Q: What surface of the target does the binder cover?

A: The target is a 2-hydroxychromene-2-carboxylate isomerase from Alphaproteobacteria. The binder, a nanobody, covers a patch of helices and loops where hydrophobic side chains lie among lysines and other polar residues. All the structures and binding changes here are computed predictions, not experimental observations.

Q: These are the sequences, each numbered straight through, without an antibody numbering scheme.

Target: MRKQVDLWLDLRSPFSYLAKDPAYDLERDFEVELRLRPFALNIAGAVNLSDPEAIARGMRKIKYFYVDARRFANQRGITLLGPKKIFDQTLVHLAWLYADKSGHGRALIDLAYPRFFKREIDYEDRAAVMGLLTDAGVDTAGFDAFAATEGPAELKRHQQEAEEQGVFAVPTFVVDGELFWGQDRIDFVRAKLAA

Starting nanobody: QVQLVESGGGLVQAGGSLRLSCAASGFTSNGLSMYWYRQAPGKEREWVAAIDLIRGSTRYADSVKGRFTISRDNAKNTVYLQMNSLKPEDTAVYYCNVIVFLAGFNVKDYWGQGTQVTVSA

Modelled complex:
């Protein structure tokens, strides 16, 4: 019987990107089912945009996060360019859920992350997101209907489940109700799975 | 190039109203926040109101709460300051300011030229 490992990700997060492929190794090395699940960071809400000094402090912190993420990325040949604006994730996370229904969820996120961090995709552009679905092998005929009807409720349910589990940031692994936040916590996840 | 153009200032009697406009160009999707400031003669520039361009939330200085309202027209990239129940103490040059997000997680602010508001007793 395979143990479930939830990994909460945001497609805009460089540390989520860094966690993804090492997390796939958990399925190679252990009897686990890895479930990749969408969590929306509240990036705009984490910075008090009515206070210019809070904006400046927030940008210094985010700059450092990219410097630090690049230390890991450079060892692996991964490009991490910062975005030119704060992108909304809703449309691309709906596309991820839709792709997952046909077994193409991993294919979609594996295309989305490198394109986003090379500045090759606008997550808010419908045509770009439709192209992402097509490139992942998804039949896109039902996507607009899904995004207008059941998709938003599914995203909300994922968000609520993450928060009920205590998830506040990404990437977060959840194993037997225990949280491990950060791409650099995977050795603790592996130790738990080995026990 | 980012440009901000304020308009709507003028002379008004105490208790009256004015609506200031700040028309912005040179950014649309990378704006973070817009502000109104004012500067009375012989005084330092002071913050009046702010609007978060991403979530739409607003903030006000205590001296104007309940009298002034900041708002935006999403289609025109324009921010407004509705000023009601004006007092002589509101006499100042009013400036619009925007903070924009730039690549590399830099920010830069831009200012308009200002518009004069004069409130007579």

The first variant is Phe105Trp, in the nanobody's CDR3. The phenylalanine touches target Met59, Ile62, Lys63, Tyr66, Gly82 and Pro83. What does a larger ring do?

A: The swap is predicted to be neutral, so the starting design remains the current lead. Tryptophan reaches target Ile43 and Ile86 and leaves Gly82. The site seems to have room for it, but the extra reach brings no clear gain.

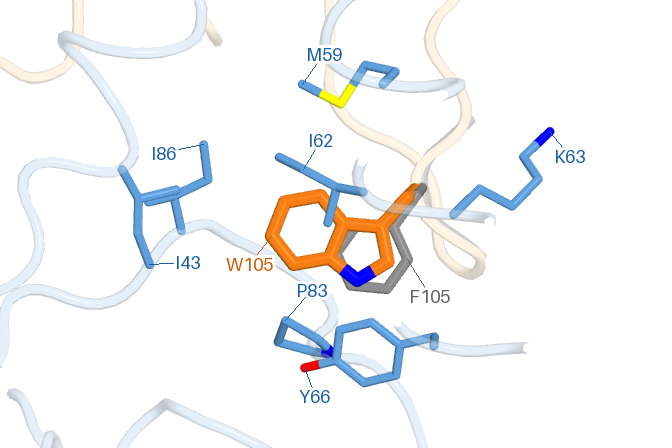
Phe105Trp by target Ile43, Met59, Ile62, Tyr66 and Pro83, with the old side chain gray, the new one orange and target residues blue. Here and below, any dashes link polar atoms that lie close in one sampled model; a bond that most other predictions lack is treated as absent in the text.

Q: In CDR2, Ile54 rests against target Ala44 and Ile86. What happens with Ile54Gly?

A: It is predicted to weaken binding greatly and is dropped. The model cannot place this variant on the target with confidence. Glycine removes a hydrophobic side chain and loosens the backbone, and either could be costly.

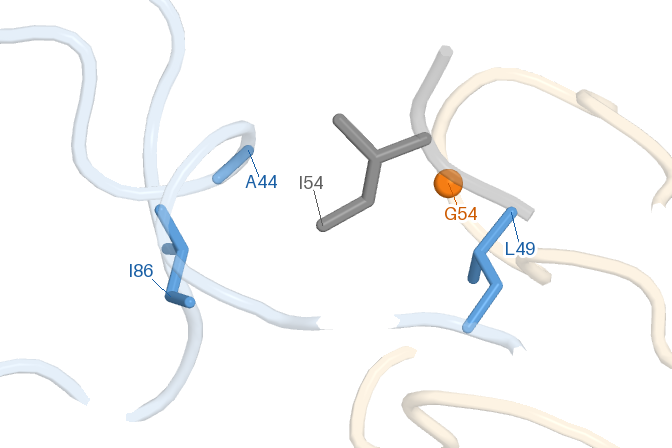
Ile54Gly near target Ala44, Leu49 and Ile86.

Q: Val107, in CDR3, touches Ile55 and Met59 on a target helix. How does Val107Tyr fare?

A: The modelled interaction gets stronger, and this becomes the current lead. Tyrosine keeps both contacts and adds target Ala56, so its broad ring probably covers the helix better. The rest of the interface shifts too. Among other changes, the nanobody's framework Trp47 meets target Pro52, while its Ser33 loses a hydrogen bond to the backbone of target Leu49.

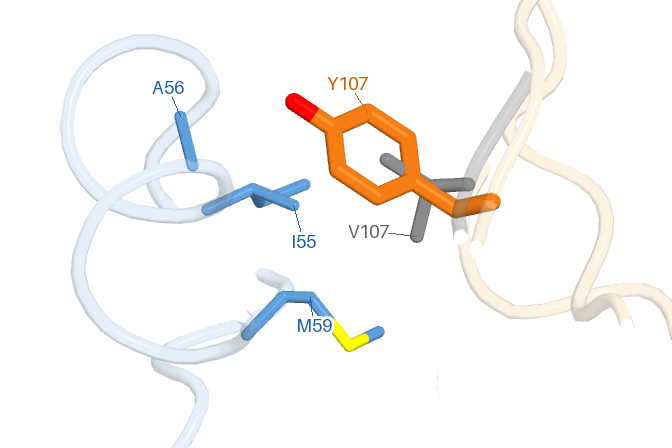
Val107Tyr against target Ile55, Ala56 and Met59.

Q: In this lead, the nanobody's Ile54 contacts target Ala44, Leu49 and Ile86. What about Ile54Leu?

A: The calculation has no real preference, and isoleucine stays. Leucine touches the same residues, although the nanobody's Phe105 loses touch with target Ile43. Taken with the glycine result, this suggests that hydrophobic bulk matters here more than exact branching.

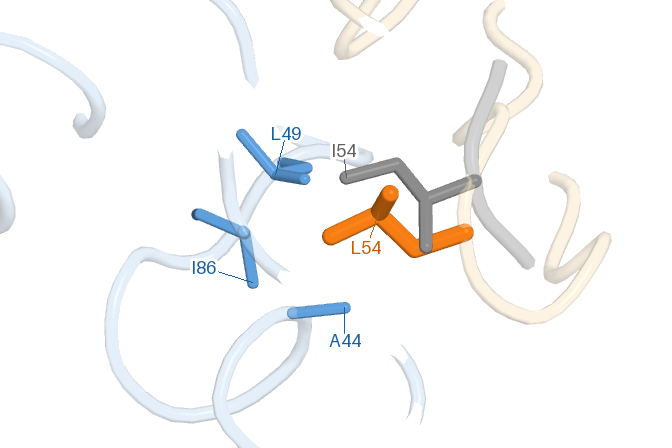
Ile54Leu beside target Ala44, Leu49 and Ile86.

Q: With Tyr107 in place, the nanobody's Phe105 lies against target Ile43, Met59, Ile62, Tyr66, Pro83 and Ile86. What does Phe105Trp do in this setting?

A: Here it is predicted to strengthen binding, and the current lead becomes Phe105Trp/Val107Tyr. Tryptophan has the same partners as phenylalanine and may simply fill the hydrophobic site more fully. The gain comes even though the nanobody's Ala103 leaves target Lys84 and its Gly104 loses a backbone hydrogen bond with target Pro83. Since the same swap is neutral alongside Val107, its value appears to depend on its neighbor.

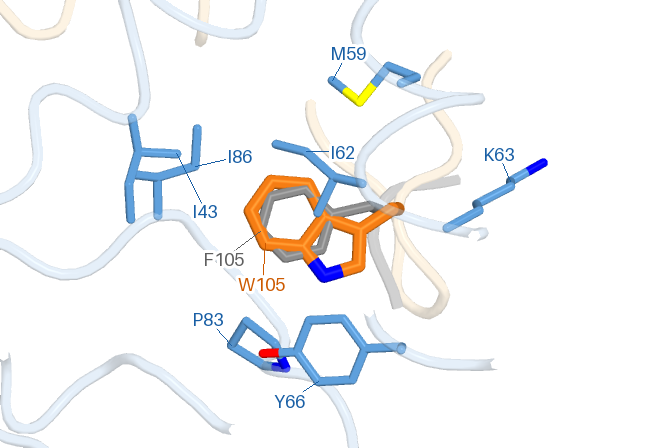
Phe105Trp in the Tyr107 design, among target Ile43, Met59, Ile62, Tyr66, Pro83 and Ile86.

Q: Tyr35, in CDR1, hydrogen-bonds to the backbone of target Leu49 and touches Pro52 and Ile55. What is the verdict on Tyr35Met?

A: Predicted binding is about the same, and tyrosine is kept. Methionine retains only the Pro52 contact. A few others go too, including a hydrogen bond from the nanobody's Arg59 to the backbone of target Ser50. The contacts don't explain why these losses cost so little.

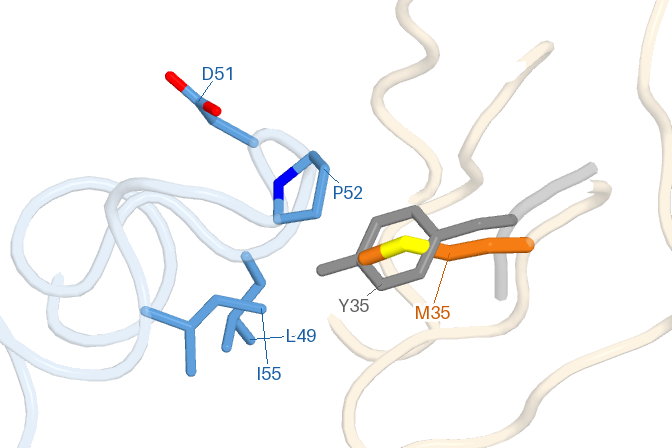
Tyr35Met near target Leu49, Asp51, Pro52 and Ile55.

Q: Phe101, in CDR3, contacts target Met59 and the loop residues Lys84, Lys85 and Ile86. How does Phe101Ile compare?

A: That variant is less likely to bind, by the model, and is set aside. Isoleucine reaches only Lys85, and the nanobody's Arg59 again loses its bond to target Ser50. A flat ring can lie along the carbon stretches of lysine side chains, and a shorter, branched residue probably cannot span as much of the loop.

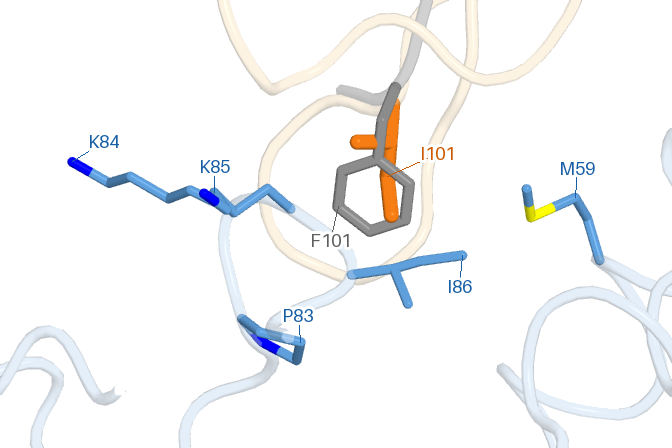
Phe101Ile with target Met59 and the loop from Pro83 to Ile86.

Q: Asp52, in CDR2, sits against target Leu49. What comes of Asp52Leu?

A: The calculation disfavors it, so aspartate stays. Leucine touches both Leu49 and Ser50 of the target, but the nanobody's Ser33, Ala50 and Arg55 lose contact with target Leu49, Ser50 and Asn42, respectively. Aspartate may help organize the surrounding binder residues in a way that a hydrophobic side chain cannot.

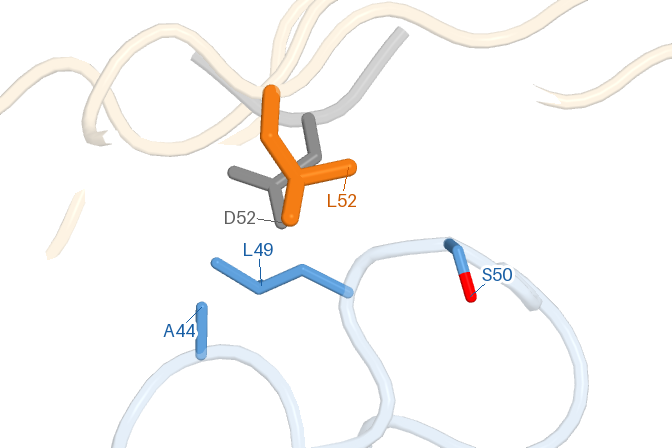
Asp52Leu next to target Ala44, Leu49 and Ser50.

Q: Asn30, in CDR1, only grazes target Lys84 and Lys85. What does Asn30Gln do?

A: It is predicted to be beneficial and joins the current lead, now Asn30Gln/Phe105Trp/Val107Tyr. Glutamine settles against target Lys85 and Ile86 and hydrogen-bonds to the Ile86 backbone. Its extra methylene probably brings the amide within reach. Meanwhile, the nanobody's Phe101 gives up its contact with target Met59.

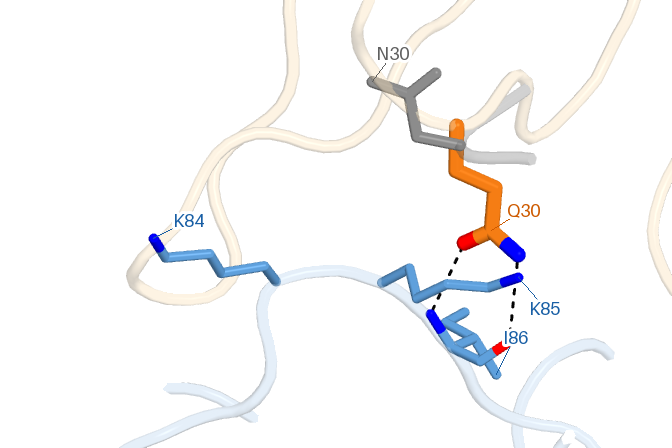
Asn30Gln beside target Lys84, Lys85 and Ile86.

Q: Asp109, in CDR3, has no lasting contact with the target. Does Asp109Asn matter?

A: The modelled interaction is essentially unchanged, and the swap is not adopted. Asparagine makes no lasting contact either, so the charge here seems to matter little.

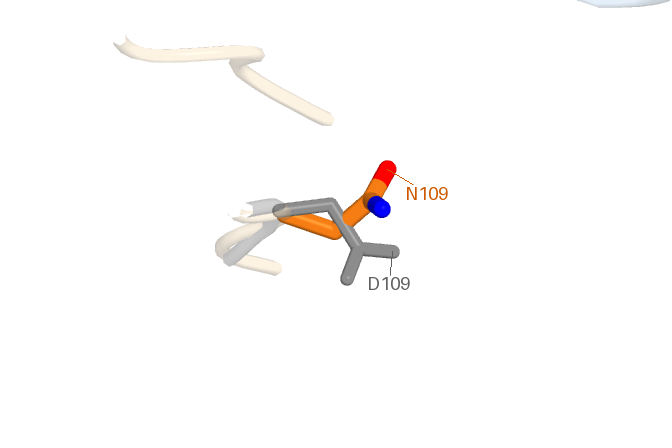
Asp109Asn, with no target residue close enough to be drawn.

Q: Asp52Asn makes the same chemical change at the nanobody position that touches target Leu49. What is the result?

A: It is predicted to weaken binding, and the lead is unchanged. Asparagine keeps the Leu49 contact, so the contacts offer no explanation. As it is nearly the same size as aspartate, the carboxylate itself may be what counts, perhaps by supporting the shape of CDR2.

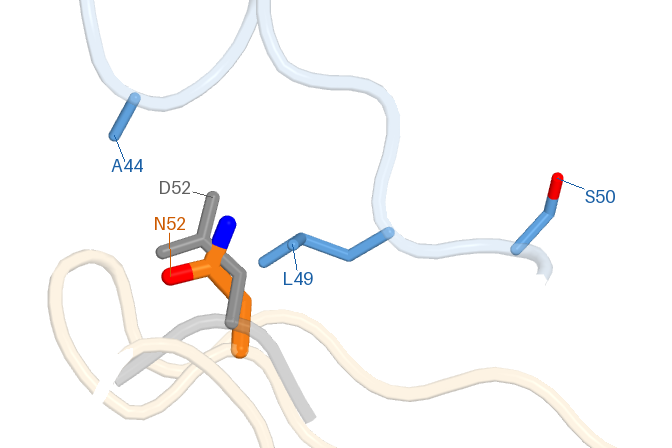
Asp52Asn near target Ala44, Leu49 and Ser50.

Q: The nanobody's Gln30 lies against target Lys85 and Ile86 and bonds to the Ile86 backbone. How does Gln30Leu fare?

A: The calculation strongly disfavors it, and glutamine remains. Leucine has no stable contact with the target. Elsewhere, the nanobody's Phe101 regains target Met59 and its Arg55 loses target Asn42. Leucine's side chain cannot form hydrogen bonds, which supports the idea that this position needs a polar tip with enough reach.

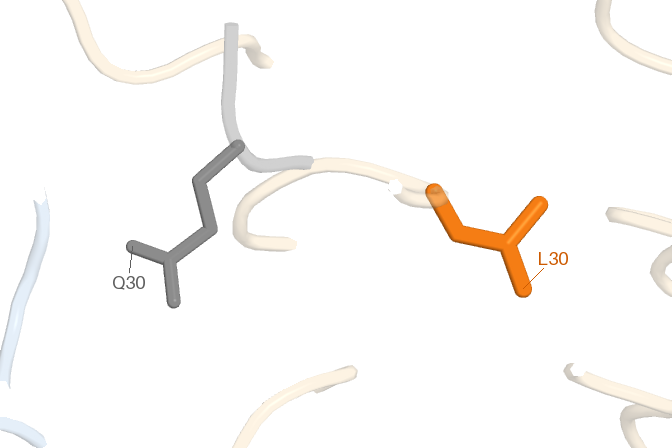
Gln30Leu, with the old binder laid onto the new pose and no target residue close enough to be drawn.

Q: What about Asp52Phe, which puts a ring where the nanobody's aspartate meets target Leu49?

A: By the model, this variant is far less likely to bind, and it is not kept. No reliable bound arrangement emerges. Like leucine and asparagine, phenylalanine removes the charge, and its bulk may also crowd the target loop.

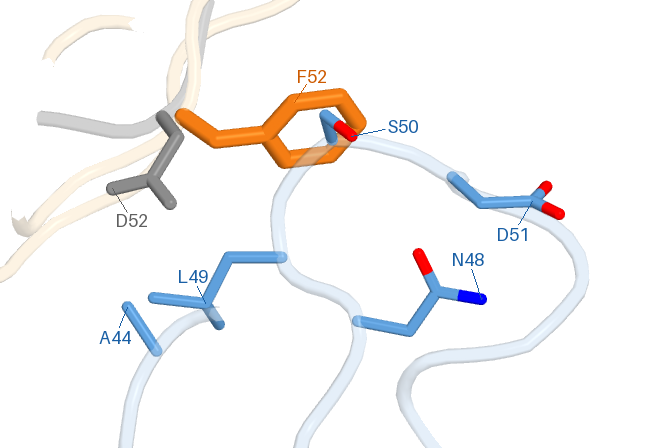
Asp52Phe, laid onto the earlier design's pose, by target Ala44 and the stretch from Asn48 to Asp51.

Q: In the current lead, the nanobody's Phe101 touches target Lys84, Lys85 and Ile86. What happens with Phe101Lys?

A: It is predicted to be highly deleterious, so phenylalanine stays. The model is unsure where this variant would sit, leaving no contacts to interpret. Lysine, like isoleucine, lacks the ring, and it would also bring a positive charge close to two target lysines.

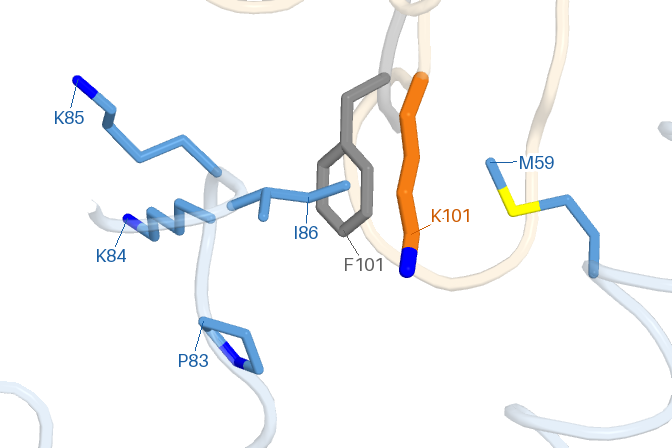
Phe101Lys, laid onto the earlier design's pose, with target Met59 and the loop from Pro83 to Ile86.

Q: The nanobody's Tyr107 covers target Ile55, Ala56 and Met59. What does Tyr107Ile do?

A: The modelled interaction gets weaker, and tyrosine is retained. Isoleucine touches the same residues, and the nanobody's Phe101 regains target Met59. However, its Leu32, Trp47 and Arg55 lose target Ile86, Pro52 and Asn42, respectively. With both valine and isoleucine behind tyrosine, the ring may help seat the whole binder.

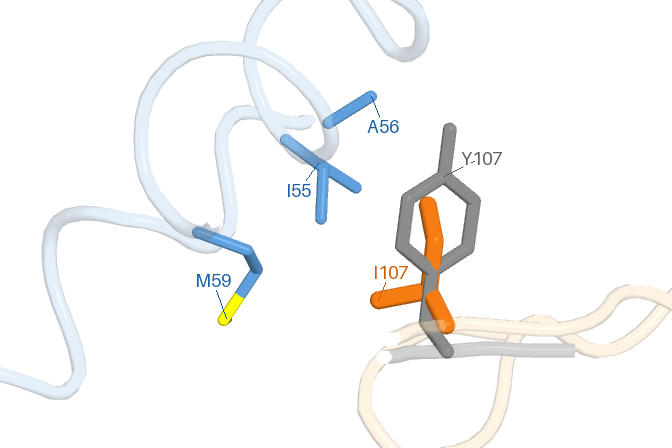
Tyr107Ile against target Ile55, Ala56 and Met59.

Q: Which design is best overall?

A: It is Asn30Gln/Phe105Trp/Val107Tyr, which is predicted to bind far more strongly than the start and has a confidently modelled interface.

Final nanobody: QVQLVESGGGLVQAGGSLRLSCAASGFTSQGLSMYWYRQAPGKEREWVAAIDLIRGSTRYADSVKGRFTISRDNAKNTVYLQMNSLKPEDTAVYYCNVIVFLAGWNYKDYWGQGTQVTVSA

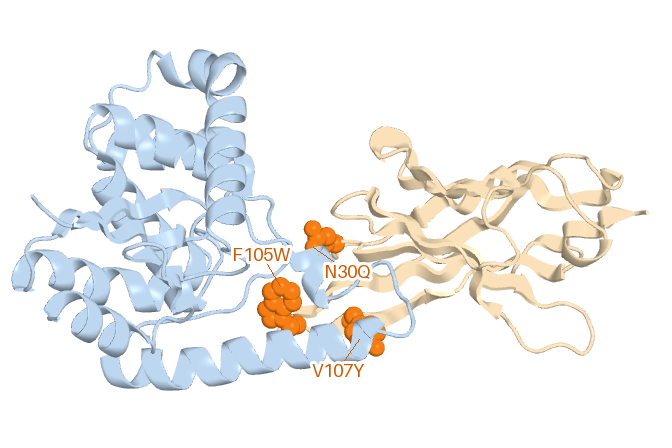
The whole final complex, with the target pale blue, the binder pale orange and the side chains that differ from the start as orange spheres.

Q: What does this target want from a binder?

A: The predictions favor aromatic side chains in CDR3. Tyrosine at 107 covers the target helix at Ile55, Ala56 and Met59. Alongside it, tryptophan at 105 fills the site around target Ile43, Ile62, Tyr66 and Pro83, and phenylalanine at 101 lies along the loop from Lys84 to Ile86. In CDR1 they favor glutamine at 30, which reaches the backbone of target Ile86. In CDR2 they favor aspartate at 52, by target Leu49, and isoleucine or leucine at 54, by target Ala44.

The final model also has polar links from the nanobody's Arg55 to target Asn42, Arg59 to Ser50 and Asp51, and Asn106 to Lys63, though no swap tests them directly. Position 35 tolerates methionine, and 109 tolerates asparagine.

The calculations argue against branched aliphatic residues in place of the rings at 101 and 107, and against the neutral replacements tried at 52. The largest predicted penalties come from leucine at 30, phenylalanine at 52, glycine at 54 and lysine at 101.